# Nanobody variants against translation initiation factor IF-1

The target is bacterial translation initiation factor IF-1.

Target sequence: MADTEKLKMLGKIVEVLQGGNFRVQLENGITIMSHVSGKMRVNKINILPGDTVDVELSPYDLTRGRITYRHRDN

Starting nanobody, numbered sequentially along the chain: EVQLVESGGGLVQPGGSLTLSCAASGFTFSAALMAWYRQAPGKKRELVAYIYAGGYIMYMKSVKGRFTISRDNAKNSVYLQMNSLRAEDTAVYYCAAADHERTKQYWGQGTLVTVSS

Computed backbone of the complex, before any changes:
Amino acid sequence: MADTEKLKMLGKIVEVLQGGNFRVQLENGITIMSHVSGKMRVNKINILPGDTVDVELSPYDLTRGRITYRHRDN
Amino acid sequence: EVQLVESGGGLVQPGGSLTLSCAASGFTFSAALMAWYRQAPGKKRELVAYIYAGGYIMYMKSVKGRFTISRDNAKNSVYLQMNSLRAEDTAVYYCAAADHERTKQYWGQGTLVTVSS
Repeated sequence: MADTEKLKMLGKIVEVLQGGNFRVQLENGITIMSHVSGKMRVNKINILPGDTVDVELSPYDLTRGRITYRHRDN
Repeated sequence: EVQLVESGGGLVQPGGSLTLSCAASGFTFSAALMAWYRQAPGKKRELVAYIYAGGYIMYMKSVKGRFTISRDNAKNSVYLQMNSLRAEDTAVYYCAAADHERTKQYWGQGTLVTVSS
């Protein structure tokens, strides 16, 4: 369903936490608690402070996000 | 205490219009993400639209072009203008506020919208 693309935002990793959790500053200035997607965890994608990521807001709880992609060069 | 109070629901014929309002208190409204959700009988509650304080507005595909979300920071209120209503829009509509500092989403009690001939 294409509606999930409306929940995607660009963000920058501010802090790496335990358990695959991160604080991410979104384009709108809000810092949101996010966890890595299962696909990224299985593929062992390494995420560091300053990395640019795609974040999908939870449609059930807009205070939480899921990191779905890590951009290189950002 | 956070309070969200919805109003404006009612019975309307297909093709009609309604305006929903949500009055908010107990948090810094001008900084909050505000949203409308709806729950049809027998279905899960679904996101309809949201609006950030900075002007980012998102609609789910099913309502884009028919519904308009807006906010008035001076009145601590968020609105949902619903046009071209259809039977499938029948639901309880909920106002929600996302508090990112506390990682908690707050909900109103809901207002019923019924679209029927």

All structures and binding outcomes here are computed predictions, not measurements.

## CDR2 and CDR3 together

Problem: What happens when the binder has tyrosine in place of Met58 and serine in place of Lys104?

Solution: Predicted affinity rises, and this design becomes the parent for further mutations. Tyr58 keeps methionine's contact with target Lys6 and adds target Leu7, while either residue at 104 only grazes target Thr63. The added packing may contribute, but neither mutation is tested alone.

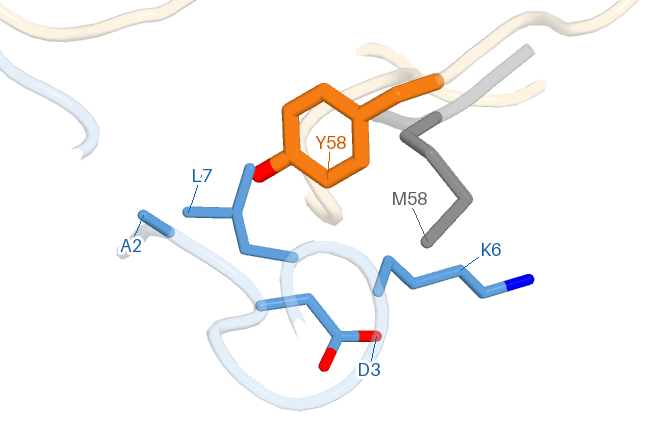
Tyrosine in place of Met58 near target Lys6 and Leu7, with the old side chain gray, the new one orange and target residues blue. Here and below, any dashes link polar atoms that lie close in one sampled model; the text counts only contacts that most of the models share.

Problem: What about lysine in place of Tyr52 and asparagine in place of Gln105?

Solution: The pair is expected to hurt badly, so the parent stays. There, Tyr52 rests against target Asn28 and Ile30, while Gln105 touches target Asp61 and hydrogen-bonds to the target's Leu62 backbone. The variant cannot be placed reliably, leaving the cause unknown.

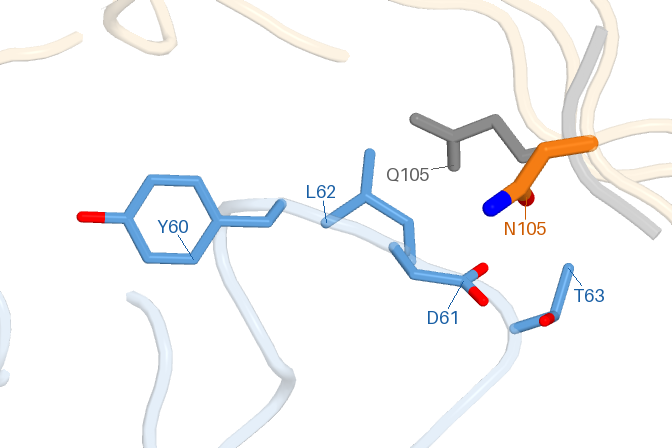
Asparagine in place of Gln105, overlaid on the parent's pose near target Asp61 and Leu62.

Problem: How does phenylalanine in place of His100 fare with asparagine in place of Gln105?

Solution: Predicted affinity falls, and neither is kept. Phe100 preserves packing against target Ile30, Ile32 and Thr63, and Asn105 gains a hydrogen bond to target Asp61. However, both positions lose their bonds to the target's Leu62 backbone, a plausible cost. Contacts from binder Tyr58 to target Leu7 and binder Thr103 to target Arg64 also disappear.

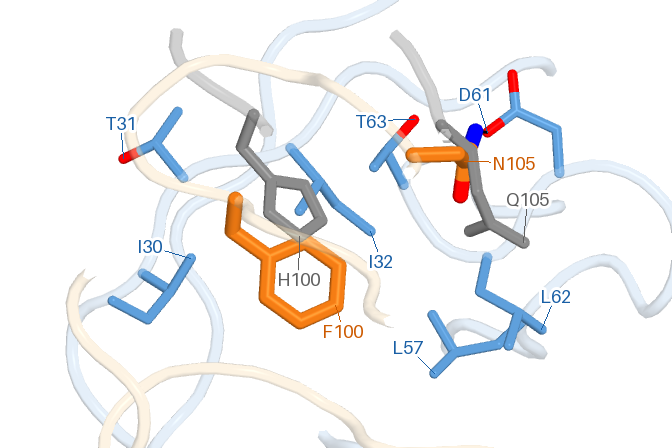
Phenylalanine in place of His100 and asparagine in place of Gln105, near target Ile30, Asp61 and Leu62.

## Around target Asn28 and Arg64

Problem: What does threonine in place of Tyr52 do?

Solution: It is expected to help, and this design is the new parent. Threonine keeps the contacts with target Asn28 and Ile30. Binder Leu47 now reaches target Leu7, and binder Tyr50 hydrogen-bonds to target Asn28, suggesting that the smaller side chain lets the surfaces settle together.

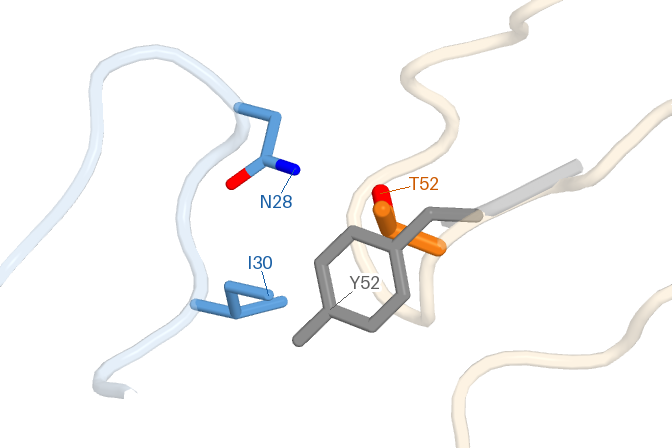
Threonine in place of Tyr52, beside target Asn28 and Ile30.

Problem: What follows from leucine in place of Tyr56?

Solution: Predicted affinity falls sharply, so tyrosine stays. Both side chains lie against target Asn28. Binder Leu47 loses target Leu7, but that hardly explains so large a drop.

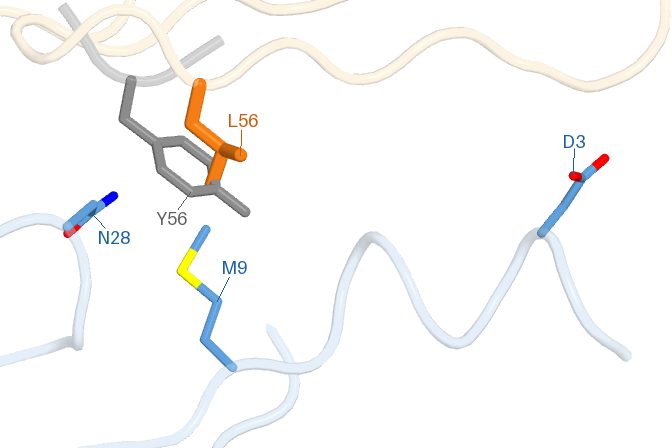
Leucine in place of Tyr56, with target Asp3, Met9 and Asn28.

Problem: Does isoleucine in place of Thr103 change anything?

Solution: Predicted affinity holds about level, and the parent stands. Isoleucine retains target Arg64 and adds a nonpolar contact with target Met33, without evident benefit.

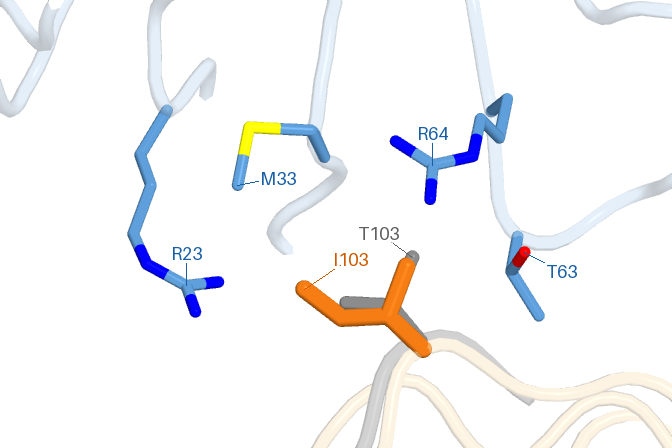
Isoleucine in place of Thr103, near target Met33 and Arg64.

Problem: How does threonine in place of Tyr56 fare?

Solution: This mutation is expected to hurt and is dropped. The shorter side chain only brushes target Asn28, and binder Tyr50 trades its hydrogen bond to that residue for packing against target Leu7 and Leu57. A looser hold on Asn28 may be the cost.

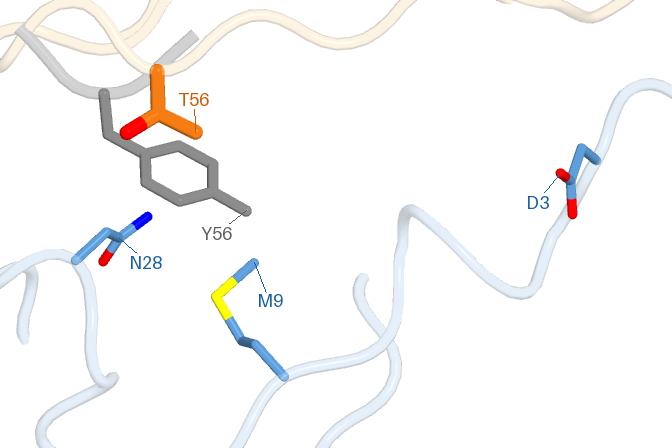
Threonine in place of Tyr56, with target Asp3, Met9 and Asn28.

## Around target Ile30 and Thr63

Problem: What comes of threonine in place of Ala35, proline in place of Ile57 and tyrosine in place of His100?

Solution: Predicted affinity falls steeply, and none is kept. Tyr100 retains histidine's contacts and adds packing against target Leu62, which binder position 35 still only skims. Position 57 has no lasting target contact either way, but binder Leu47 and Tyr58 both lose target Leu7. Proline might distort CDR2, though its effect is not isolated.

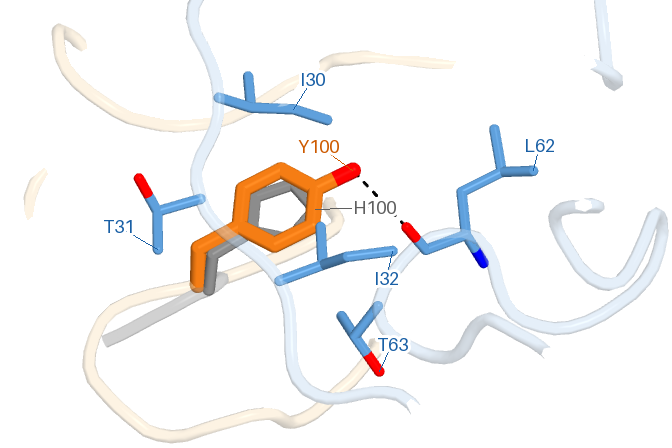
Tyrosine in place of His100, near target Ile30, Ile32, Leu62 and Thr63.

Problem: What about methionine in place of Tyr58, leucine in place of His100 and isoleucine in place of Thr103?

Solution: Together they are expected to help, and all three enter the parent. Position 58 shifts from target Leu7 to Lys6, and Ile103 adds target Met33. Leu100 keeps target Ile30 and Thr63 but gives up Ile32 and the Leu62 backbone bond. Elsewhere, binder Met60 gains target Asp3 and Lys6, while binder Leu47 loses target Leu7. No single mutation can take the credit, but the hydrogen bond from position 100 appears dispensable here.

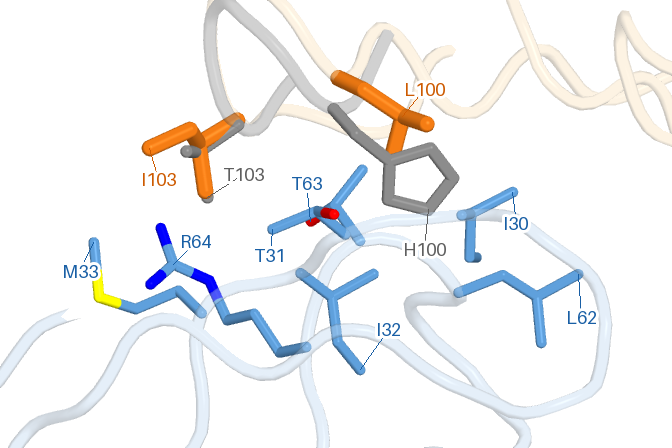
Leucine in place of His100 and isoleucine in place of Thr103, near target Ile30, Met33, Thr63 and Arg64.

## The target loops at Asn28 and Leu62

Problem: What is the effect of serine in place of Tyr56?

Solution: Little change in affinity is predicted, and the parent remains. Serine still touches target Asn28 and adds a hydrogen bond to its backbone, perhaps making up for the lost ring.

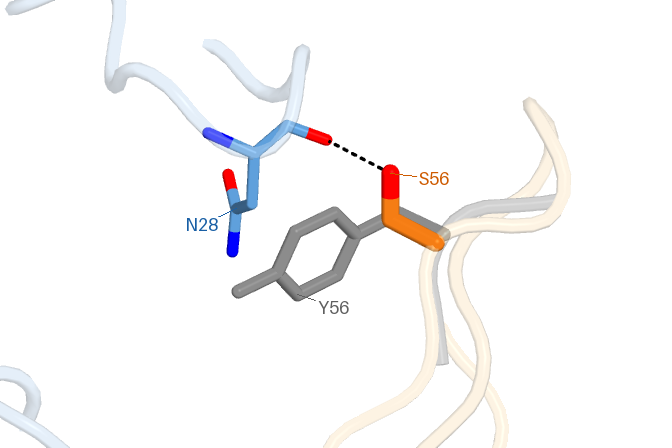
Serine in place of Tyr56, beside target Asn28.

Problem: And glutamine in place of Leu100?

Solution: It is expected neither to help nor to hurt, so leucine stays. Glutamine keeps target Ile30 but loses Thr63, and binder Met60 loses target Lys6. Binder Glu46 no longer sits near the like-charged target Asp3, which may offset those losses.

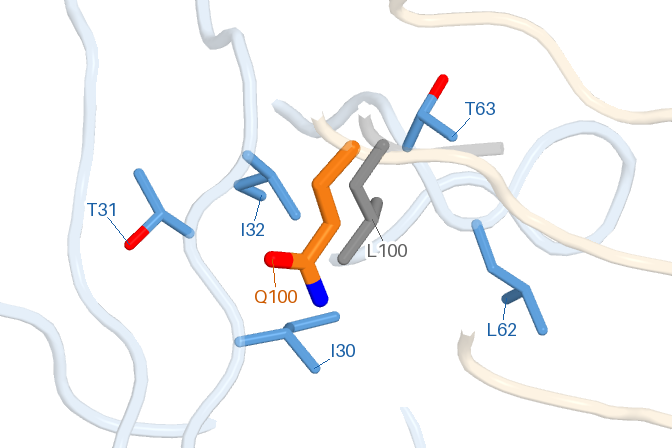
Glutamine in place of Leu100, near target Ile30 and Thr63.

Problem: What does asparagine in place of Ser104 do?

Solution: Predicted affinity hardly moves, and serine is retained. Both side chains make only glancing contact with target Thr63, consistent with a peripheral position.

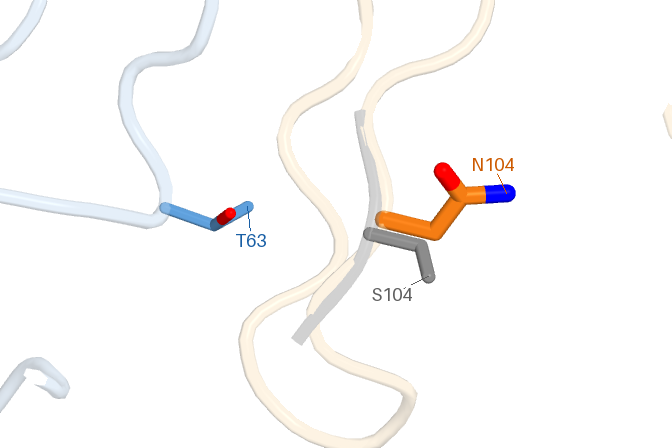
Asparagine in place of Ser104, beside target Thr63.

Problem: How does valine in place of Tyr56 compare?

Solution: Modelled affinity is about the same, leaving the parent unchanged. Valine meets target Asn28 as tyrosine does. The contacts do not explain why valine and serine are tolerated here while leucine and threonine are costly in the earlier parent.

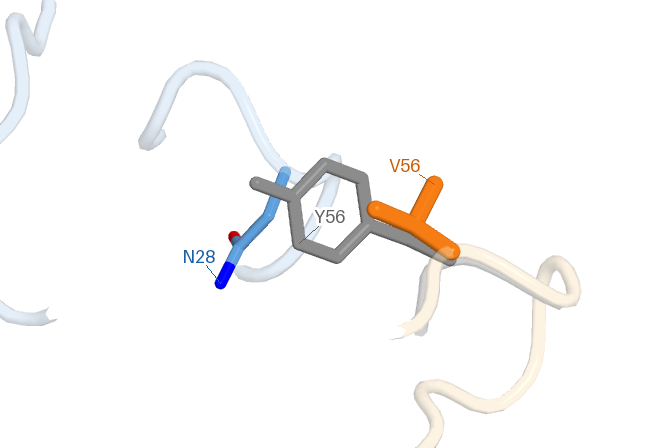
Valine in place of Tyr56, beside target Asn28.

Problem: What happens with phenylalanine in place of Tyr56 and threonine in place of Ala98?

Solution: A large fall in affinity is predicted, and both are dropped. In the parent, Tyr56 touches target Asn28 and Ala98 sits against target Leu62. Threonine may crowd that leucine, but with two mutations and no dependable model of the complex, this is conjecture.

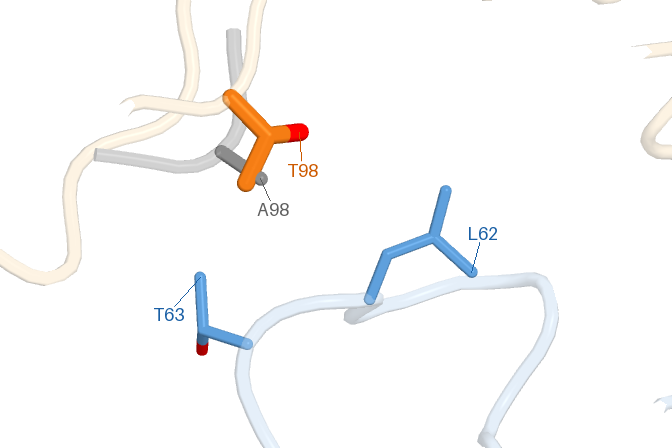
Threonine in place of Ala98, near target Leu62 and Thr63.

Problem: What about isoleucine in place of Tyr50, asparagine in place of Tyr56 and threonine in place of Ile103?

Solution: The trio is expected to hurt greatly and is not kept. The parent's Tyr56 contacts target Asn28, and its Ile103 contacts target Met33 and Arg64. Its Tyr50 hydrogen-bonds to target Asn28 and lies against target Leu57 and Leu62. Isoleucine cannot form that bond, which may matter, but the variant's placement is too uncertain to tell.

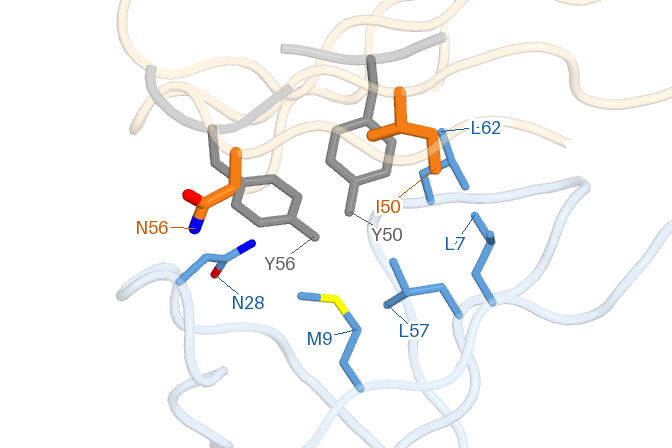
Isoleucine in place of Tyr50 and asparagine in place of Tyr56, near target Asn28, Leu57 and Leu62.

Problem: What results from tyrosine in place of Ile103, tyrosine in place of Ser104 and arginine in place of Gln105?

Solution: Predicted affinity falls far, and the parent stays. Its Ile103 meets target Met33 and Arg64, its Ser104 grazes target Thr63, and its Gln105 touches target Asp61 while bonding to the backbone of target Tyr60 and Leu62. Three bulkier residues may disrupt this fit, although no trustworthy binding arrangement emerges to show it.

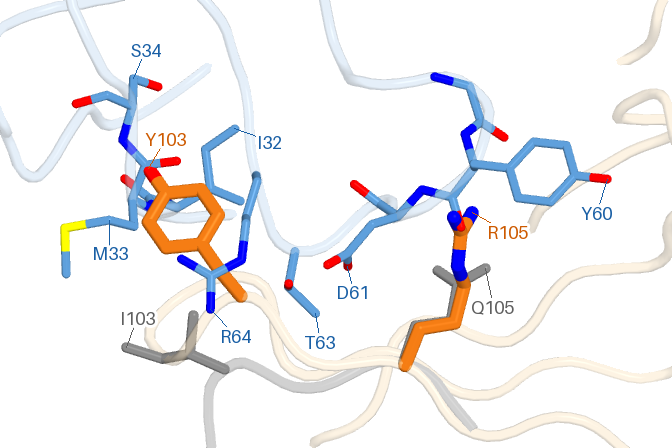
Arginine in place of Gln105 and tyrosine in place of Ile103, overlaid on the parent's pose near target Met33, Tyr60, Asp61 and Arg64.

## The whole interface

The best design overall is: EVQLVESGGGLVQPGGSLTLSCAASGFTFSAALMAWYRQAPGKKRELVAYITAGGYIMYMKSVKGRFTISRDNAKNSVYLQMNSLRAEDTAVYYCAAADLERISQYWGQGTLVTVSS

It differs from the start by carrying Thr52, Leu100, Ile103 and Ser104. Its predicted affinity is far higher, and its interface is modelled with moderate confidence.

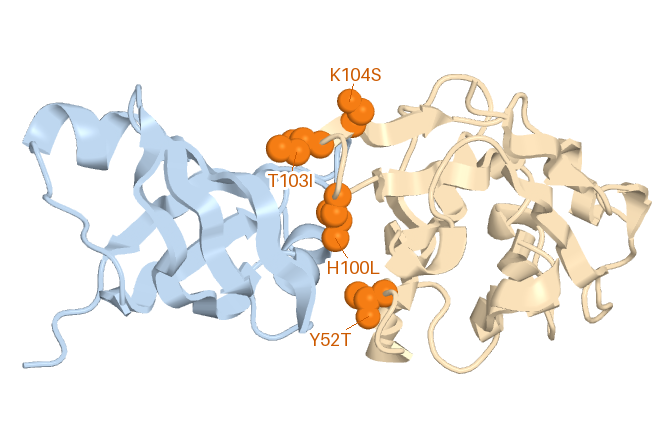
The final complex, with the target pale blue, the binder pale orange and side chains that differ from the start as orange spheres.

The predictions favor a binder that surrounds target Leu62 with nonpolar surfaces, supplied here by Leu33, Leu47, Tyr50 and the small Ala98. Hydrogen bonds border this patch: binder Tyr37 to the target's Pro59 backbone, Tyr50 to target Asn28, and Gln105 to the target's Tyr60 and Leu62 backbone.

Beside target Ile30, they prefer compact threonine to tyrosine at binder position 52, the only gain traced to one mutation. Hydrophobic Met58, Leu100 and Ile103 are favored as a group, though glutamine also serves at 100. Position 104 accepts serine or asparagine, and position 56 accepts serine or valine in the final parent.

They disfavor leucine or threonine at 56, at least in the earlier parent. They also weigh against combinations that replace Tyr50 or Gln105, enlarge Ala98 or put proline at 57, although none of those mutations is tested alone.